Scientist: The target is an ACT domain-containing protein from the TACK group: MAAIPKLIDILRKFGTLESLIISDAVTADGERINCVEVKMRMKEGVRIEDLLVLLKMNGFNVESFSKRGLKVKIVVTD

The starting binder is a nanobody, numbered sequentially along its chain: EVQLVESGGGVVQPGGSLRLSCVASRIGFYIAVMAWYRQTPGNQRDWLATIDYFGDTTYADSVKGRFTVSRDNAKNTVYLQMNSLRPEDTALYYCRDRLGRYWGQGTLVTVSS

Co-folded model of the target and the binder:
């Protein structure tokens, strides 16, 4: 994931990183791909949709996410 | 733990329409990129269509113009509208996340004259 510094810069605009784990995955179509699992705490008053838009605009694919209050887990590929 | 639940299948005559639904079972969990597939006995799974969280879609040539995928993020639900159905569309239909981590039992569509 050559784009990790860029990803971190974007994420920091929306909250505090708690963990970032890089792993390998195989898509449903058999493609090998790297993914990044991010756990973070969002700033109050910030919409997760705005984070998702900024990630997409910067070439990242959000595959899934979960949200409980301000705690967010995001699975990202590029 | 997380299951995808497909619904809306049934028996329909050729030329008919059906709308399928796919929903994730866990509150607060969202599959941002979802795909529809179908499976016929003795054949490999066929990819039909993909939709991302923002509504951007792609379709297999075999269903382009007849099938439409859409989503309602407030309901955490993805839909497959199937029009102009043909006997060869008879299959088990199911949704799946792009990384293949989640899926459900599928919903059966039978198109018979």
């Amino acid at each position: 994931m050559a784009a990790i510094p860029k990803l971190i810069d974007i994420l920091r605009k929306f909250g505090t990183l708690e963990s970032l784990i890089i792993s390998d995955a195989v898509t449903a179509d058999g493609e090998r791909i790297n993914c990044v699992e991010v756990k973070m705490r969002m700033k109050e008053g910030v919409r997760i949709e705005d984070l998702l838009v900024l990630l997409k605009m910067n070439g990242f694919n959000v595959e899934s996410f979960s949200k409980r209050g301000l705690k967010v887990k995001i699975v990202v590929t590029d | 733990e997380v299951q995808l639940v497909e619904s809306g299948g049934g028996v329909v005559q050729p030329g008919g329409s059906l709308r399928l639904s796919c929903v994730a079972s866990r509150i607060g969990f969202y599959i941002a990129v979802m795909a529809w597939y179908r499976q016929t006995p003795g054949n490999q799974r066929d990819w039909l269509a993909t939709i991302d969280y923002f509504g951007d879609t792609t379709y297999a040539d075999s269903v382009k113009g007849r099938f439409t995928v859409s989503r309602d993020n407030a309901k955490n639900t993805v839909y497959l509208q199937m029009n102009s159905l043909r006997p060869e569309d008879t299959a088990l239909y199911y949704c799946r996340d792009r990384l293949g981590r989640y899926w459900g039992q599928g919903t059966l569509v039978t198109v018979s004259s």

Colleague: All the structures and binding outcomes we discuss are computed, not measured.

Scientist: Does A32E in the binder's CDR1 do anything to binding at all?

Colleague: Yes, it weakens predicted binding. Like alanine, glutamate rests against target V62 and E63 and makes a backbone hydrogen bond to E63, but binder V33 loses its own bond to E63. A longer, acidic side chain probably fits poorly beside that target glutamate.

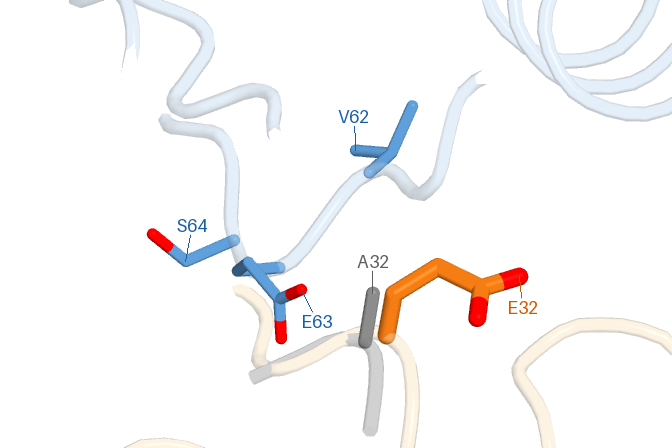
A32E near target V62, E63 and S64, with the old side chain gray, the new one orange and target residues blue. Throughout, dashed lines are the polar contacts of just the one model drawn; the discussion ignores those that don't recur across predictions.

Scientist: What consequence does R98Y in CDR3 have for binding?

Colleague: Predicted binding becomes much weaker. Arginine lies against target E63, forms a salt bridge with it and bonds to the backbone of target A28. Tyrosine can't be placed reliably, so blaming the lost charge is an inference.

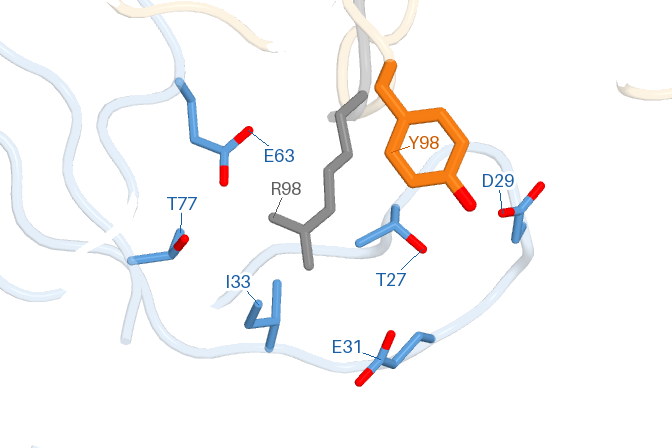
R98Y laid onto the parent's pose, near target T27, I33, E63 and T77.

Scientist: Does the Y30I variant in CDR1 weaken or strengthen the association?

Colleague: Neither, in the prediction, so tyrosine stays. Both residues touch target F65 and hydrogen-bond to its backbone, which suggests the ring is dispensable.

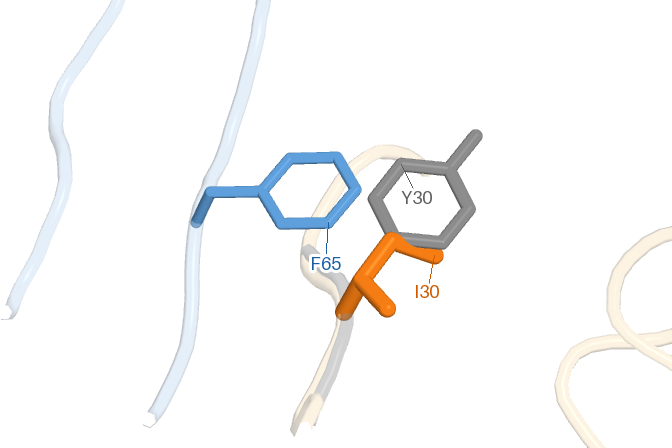
Y30I beside target F65.

Scientist: Would V33P in CDR1 make a stronger or a weaker candidate?

Colleague: A weaker one, by prediction. Proline touches target E63 but lacks the amide hydrogen for valine's backbone bond to it. The loop also shifts: binder G28 loses its bond to target K67, and binder I31 replaces Y30 in bonding to target F65. Either change might contribute.

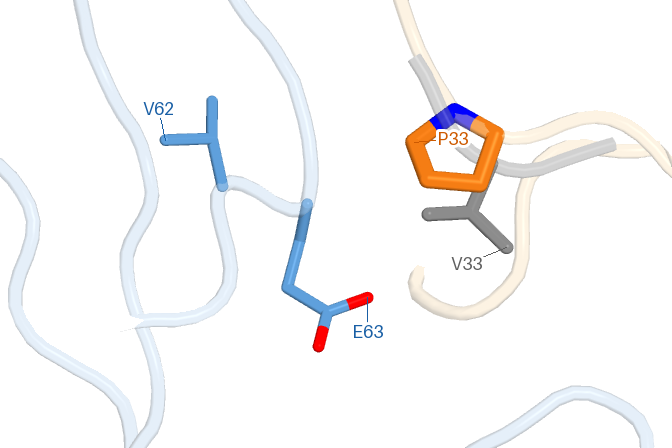
V33P beside target V62 and E63.

Scientist: Does R98L do anything to binding?

Colleague: Yes, it greatly weakens modelled binding, and the new residue's position is uncertain. Leucine is hydrophobic like arginine's stem but can't form the salt bridge to target E63, which again points to the charged tip.

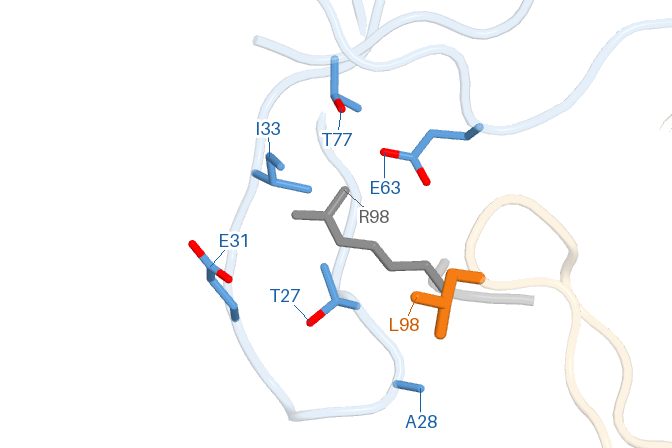
R98L laid onto the parent's pose, near target A28, I33, E63 and T77.

Scientist: What consequence does G28V in CDR1 have?

Colleague: Binding is predicted to weaken. Glycine makes a backbone hydrogen bond to target K67, whereas valine has no dependable placement. Its branched side chain may restrict the loop, but the contacts can't settle that.

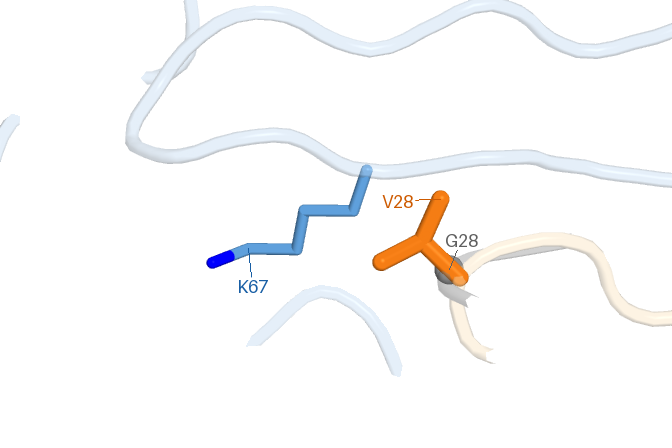
G28V beside target K67.

Scientist: Does Y30H weaken or strengthen the association?

Colleague: It's predicted to do neither, and the parent sequence stays. Histidine keeps both the backbone bond and the contact with target F65. Elsewhere, binder R98 and L99 pick up target T27, while binder R101 loses its salt bridge to target E37.

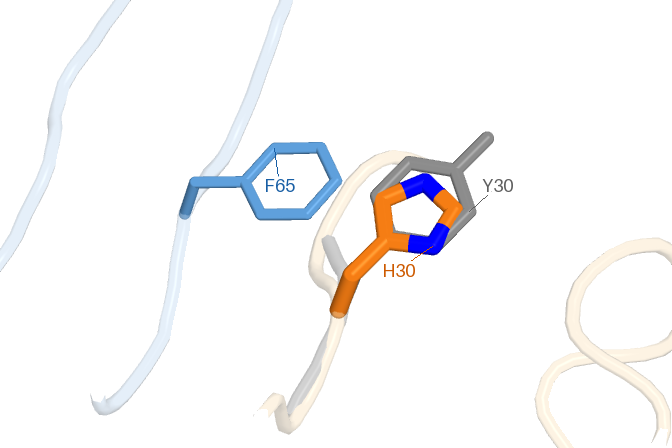
Y30H beside target F65.

Scientist: Would Y53V in CDR2 be a stronger or a weaker candidate?

Colleague: Neither; it's modelled as equivalent and isn't kept. Tyrosine leans on target L52 and F65, while valine meets target V62, so one hydrophobic contact may replace the others. CDR1 shifts too, with binder F29 taking over the bond to target K67 and binder Y30 losing its bond to target F65.

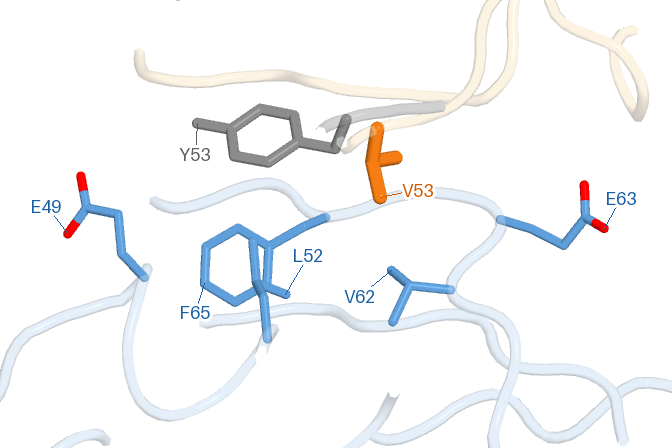
Y53V among target L52, V62 and F65.

Scientist: Does V33T affect binding at all?

Colleague: Yes, it strengthens predicted binding, and this variant becomes the parent sequence. Threonine keeps the backbone bond to target E63 and adds a hydrogen bond to the backbone of target V62. It has nearly valine's shape, so the hydroxyl probably supplies the gain.

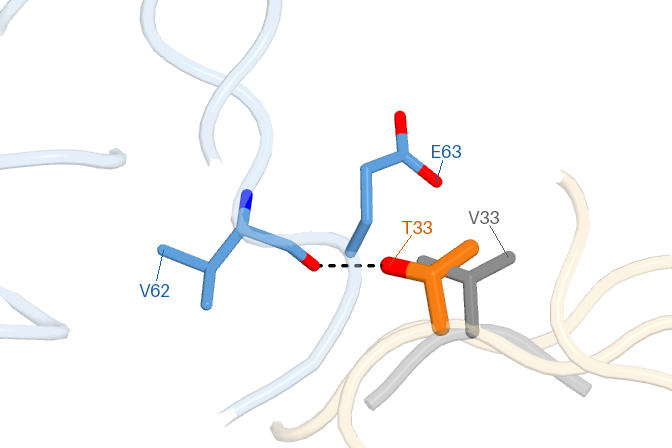
V33T beside target V62 and E63.

Scientist: What does G28M do to binding on that parent?

Colleague: Computed binding becomes weaker. Methionine reaches target R68, but the backbone bond to target K67 is gone. The new contact apparently doesn't repay the cost of fitting a hydrophobic side chain here.

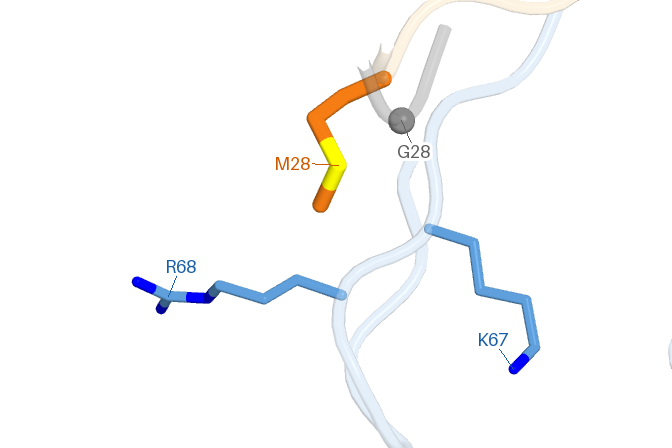
G28M beside target K67 and R68.

Scientist: Does F54L in CDR2 weaken or strengthen the association?

Colleague: It weakens it sharply in the prediction. Phenylalanine covers L52, V53 and K56 on the target's helix, and leucine retains only K56. CDR1 also shifts, but it does the same in the neutral Y53V variant, so lost helix coverage is the likelier cause.

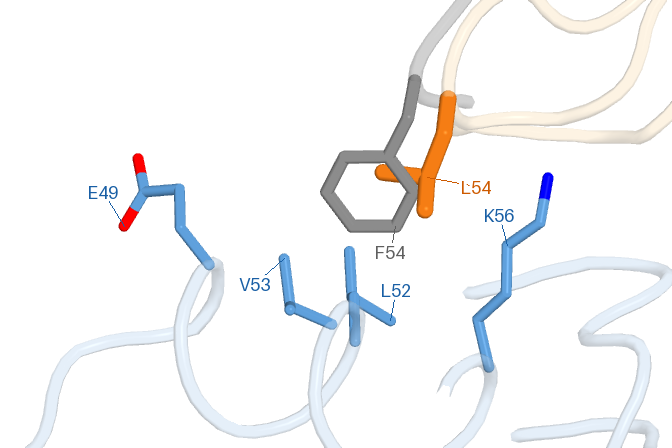
F54L against target L52, V53 and K56.

Scientist: Would Y53R be a stronger or a weaker candidate?

Colleague: Much weaker, by prediction. Arginine's placement is unresolved, so I can only infer that a charge is unwelcome by target L52 and F65, on a hydrophobic patch that accepts tyrosine or valine.

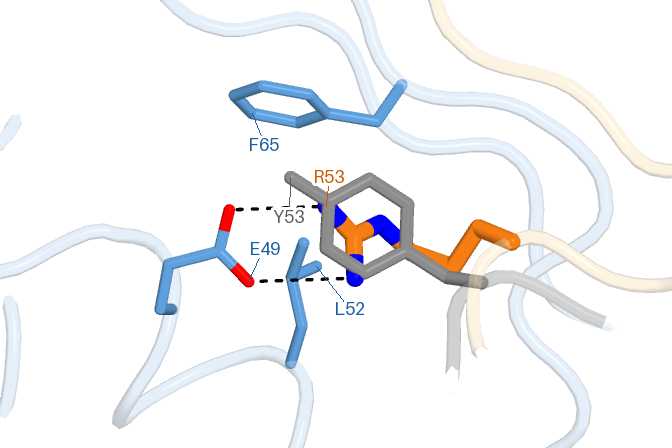
Y53R near target E49, L52 and F65.

Scientist: Does L99R in CDR3 do anything to binding?

Colleague: Yes, it's expected to weaken it. Leucine sits against target T27, C35 and E63. Arginine meets target A25, C35 and V75, and binder R98 loses its backbone bond to target A28. The new charge gains no salt bridge among those largely nonpolar residues, which is probably costly.

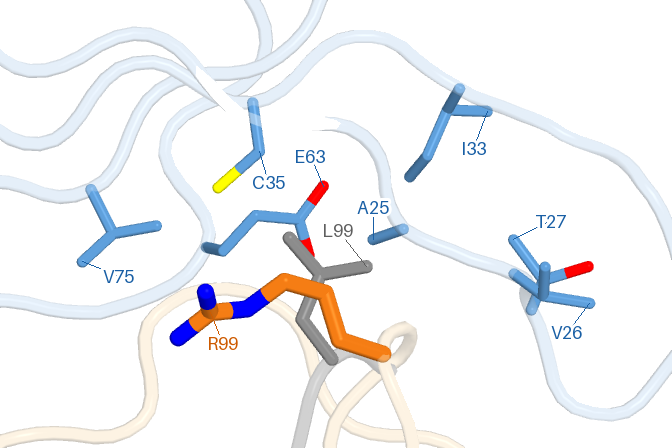
L99R among target A25, T27, C35, E63 and V75.

Scientist: What consequence does F54Y have?

Colleague: Predicted binding becomes weaker. Tyrosine keeps the contacts with target L52, V53 and K56 and adds hydrogen bonds to the backbone of target E49 and V53, so the contacts don't explain the loss. Perhaps taking the hydroxyl out of water costs more than those bonds return.

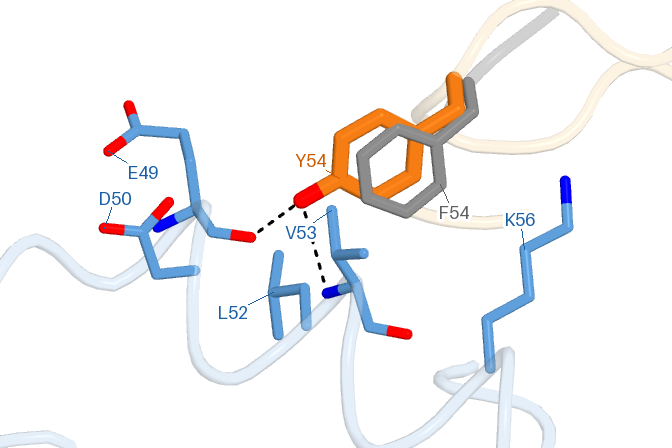
F54Y against target E49, L52, V53 and K56.

Scientist: Does T33I weaken or strengthen the association?

Colleague: It strengthens the modelled association, and the swap joins the parent sequence. Isoleucine gives up the hydroxyl's bond to target V62, keeps the backbone bond to target E63, and lies along target N61, V62 and E63. That broader packing seems to be worth more than threonine's extra hydrogen bond.

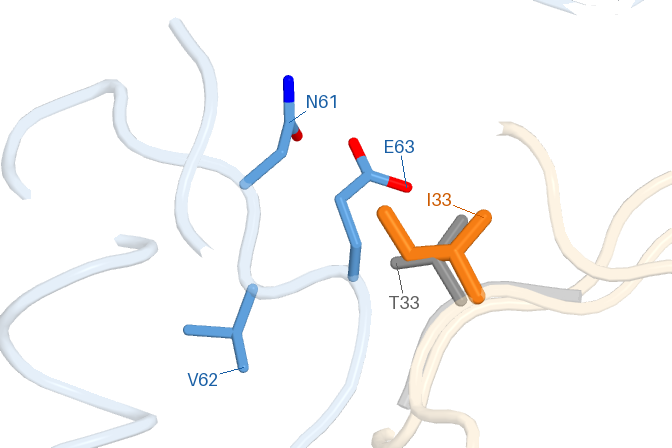
T33I along target N61, V62 and E63.

Scientist: Would A32P be a stronger or a weaker candidate?

Colleague: Stronger, as computed, so it's carried forward. In this parent, alanine touches target V62 and F65 and bonds to the backbone of target E63. Proline loses that bond but nestles against target V62, S64 and F65. Binder I33 also loses its E63 bond and V62 contact, and binder R98 its bond to target A28. A snug ring and a stiffer loop may outweigh those losses, though the contacts alone don't show why.

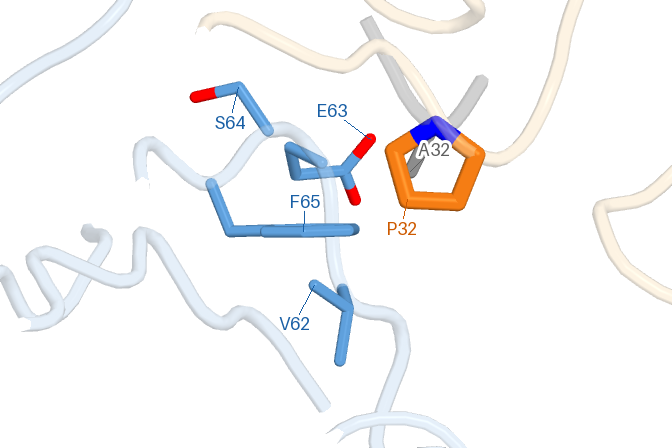
A32P beside target V62, E63, S64 and F65.

Scientist: Does G28N do anything to binding at all?

Colleague: Not really; it's predicted to be neutral, and glycine stays. Asparagine preserves the backbone bond to target K67. It adopts glycine-like backbone angles more readily than valine or methionine, which may explain why it's tolerated.

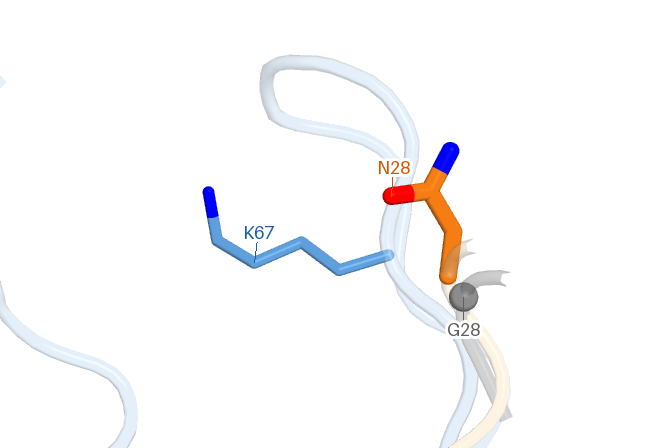
G28N beside target K67.

Scientist: What consequence does P32L have?

Colleague: Modelled binding becomes far weaker. Leucine keeps target V62 and F65, trades target S64 for L52 and E63, and restores the backbone bond to E63. Binder Y53, however, loses contact with target F65. Taken with the glutamate variant, this suggests that longer side chains crowd the site, and proline's stiffness is lost as well.

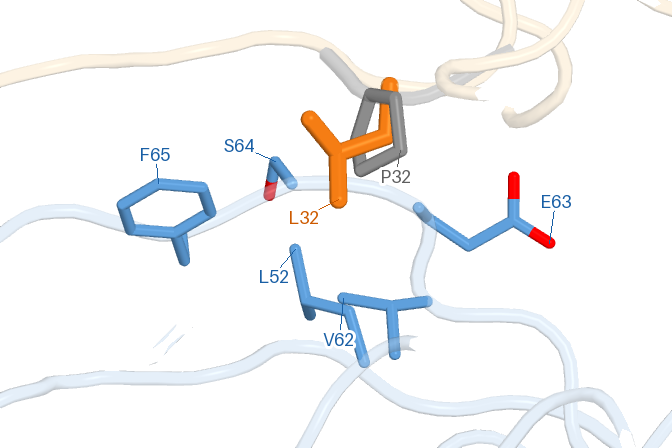
P32L among target L52, V62, E63, S64 and F65.

Scientist: Does R98Q weaken or strengthen the association?

Colleague: It's predicted to weaken it greatly. Here arginine touches target N61, hydrogen-bonds to target T77 and forms the salt bridge with target E63. Glutamine only grazes E63. Polarity without arginine's reach and charge appears insufficient.

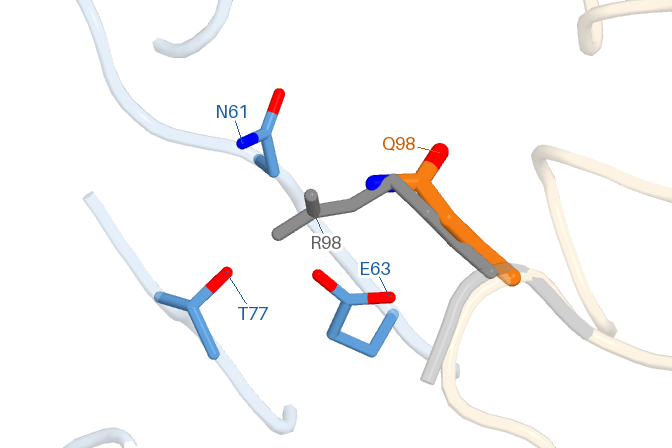
R98Q near target N61, E63 and T77.

Scientist: Which design comes out best overall?

Colleague: The one carrying A32P and V33I, the latter reached by way of threonine. Its predicted binding is far better than the starting design's, and its interface is modelled with confidence.

Its sequence is: EVQLVESGGGVVQPGGSLRLSCVASRIGFYIPIMAWYRQTPGNQRDWLATIDYFGDTTYADSVKGRFTVSRDNAKNTVYLQMNSLRPEDTALYYCRDRLGRYWGQGTLVTVSS

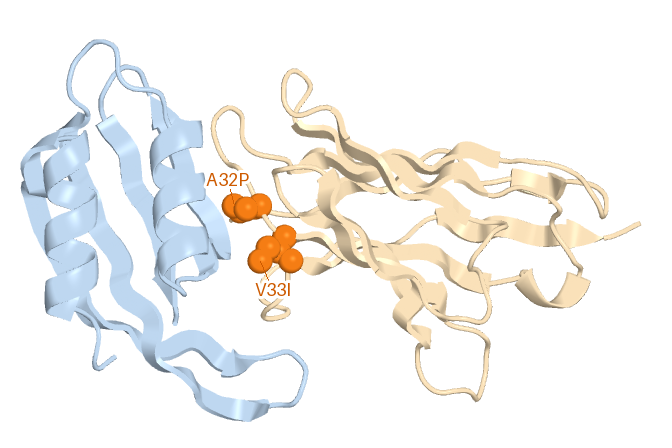
The final complex, with the target pale blue, the binder pale orange and the changed side chains, P32 and I33, as orange spheres.

Scientist: So what does this target want from a binder?

Colleague: The predictions favor a CDR1 that follows the target strand from V62 to K67. Binder position 32 does best with compact proline and poorly with glutamate or leucine. Position 33 favors a branched side chain, isoleucine most of all, and disfavors proline. Position 28 suits glycine or asparagine, which keep the backbone bond to target K67, over valine or methionine. Position 30 accepts tyrosine, isoleucine or histidine.

Against the target's helix, they favor phenylalanine at binder 54, where both leucine and an added hydroxyl lose ground. Binder 53 takes tyrosine or valine, but arginine should be avoided. Binder D52 and D56 form salt bridges with target K56, though no swap tests them.

In CDR3, they strongly favor arginine at 98, paired with target E63, over aromatic, aliphatic or neutral polar replacements, and they prefer leucine to a second arginine at 99. Across the interface, close packing and well-placed charge are better guides to predicted binding than added hydrogen bonds alone.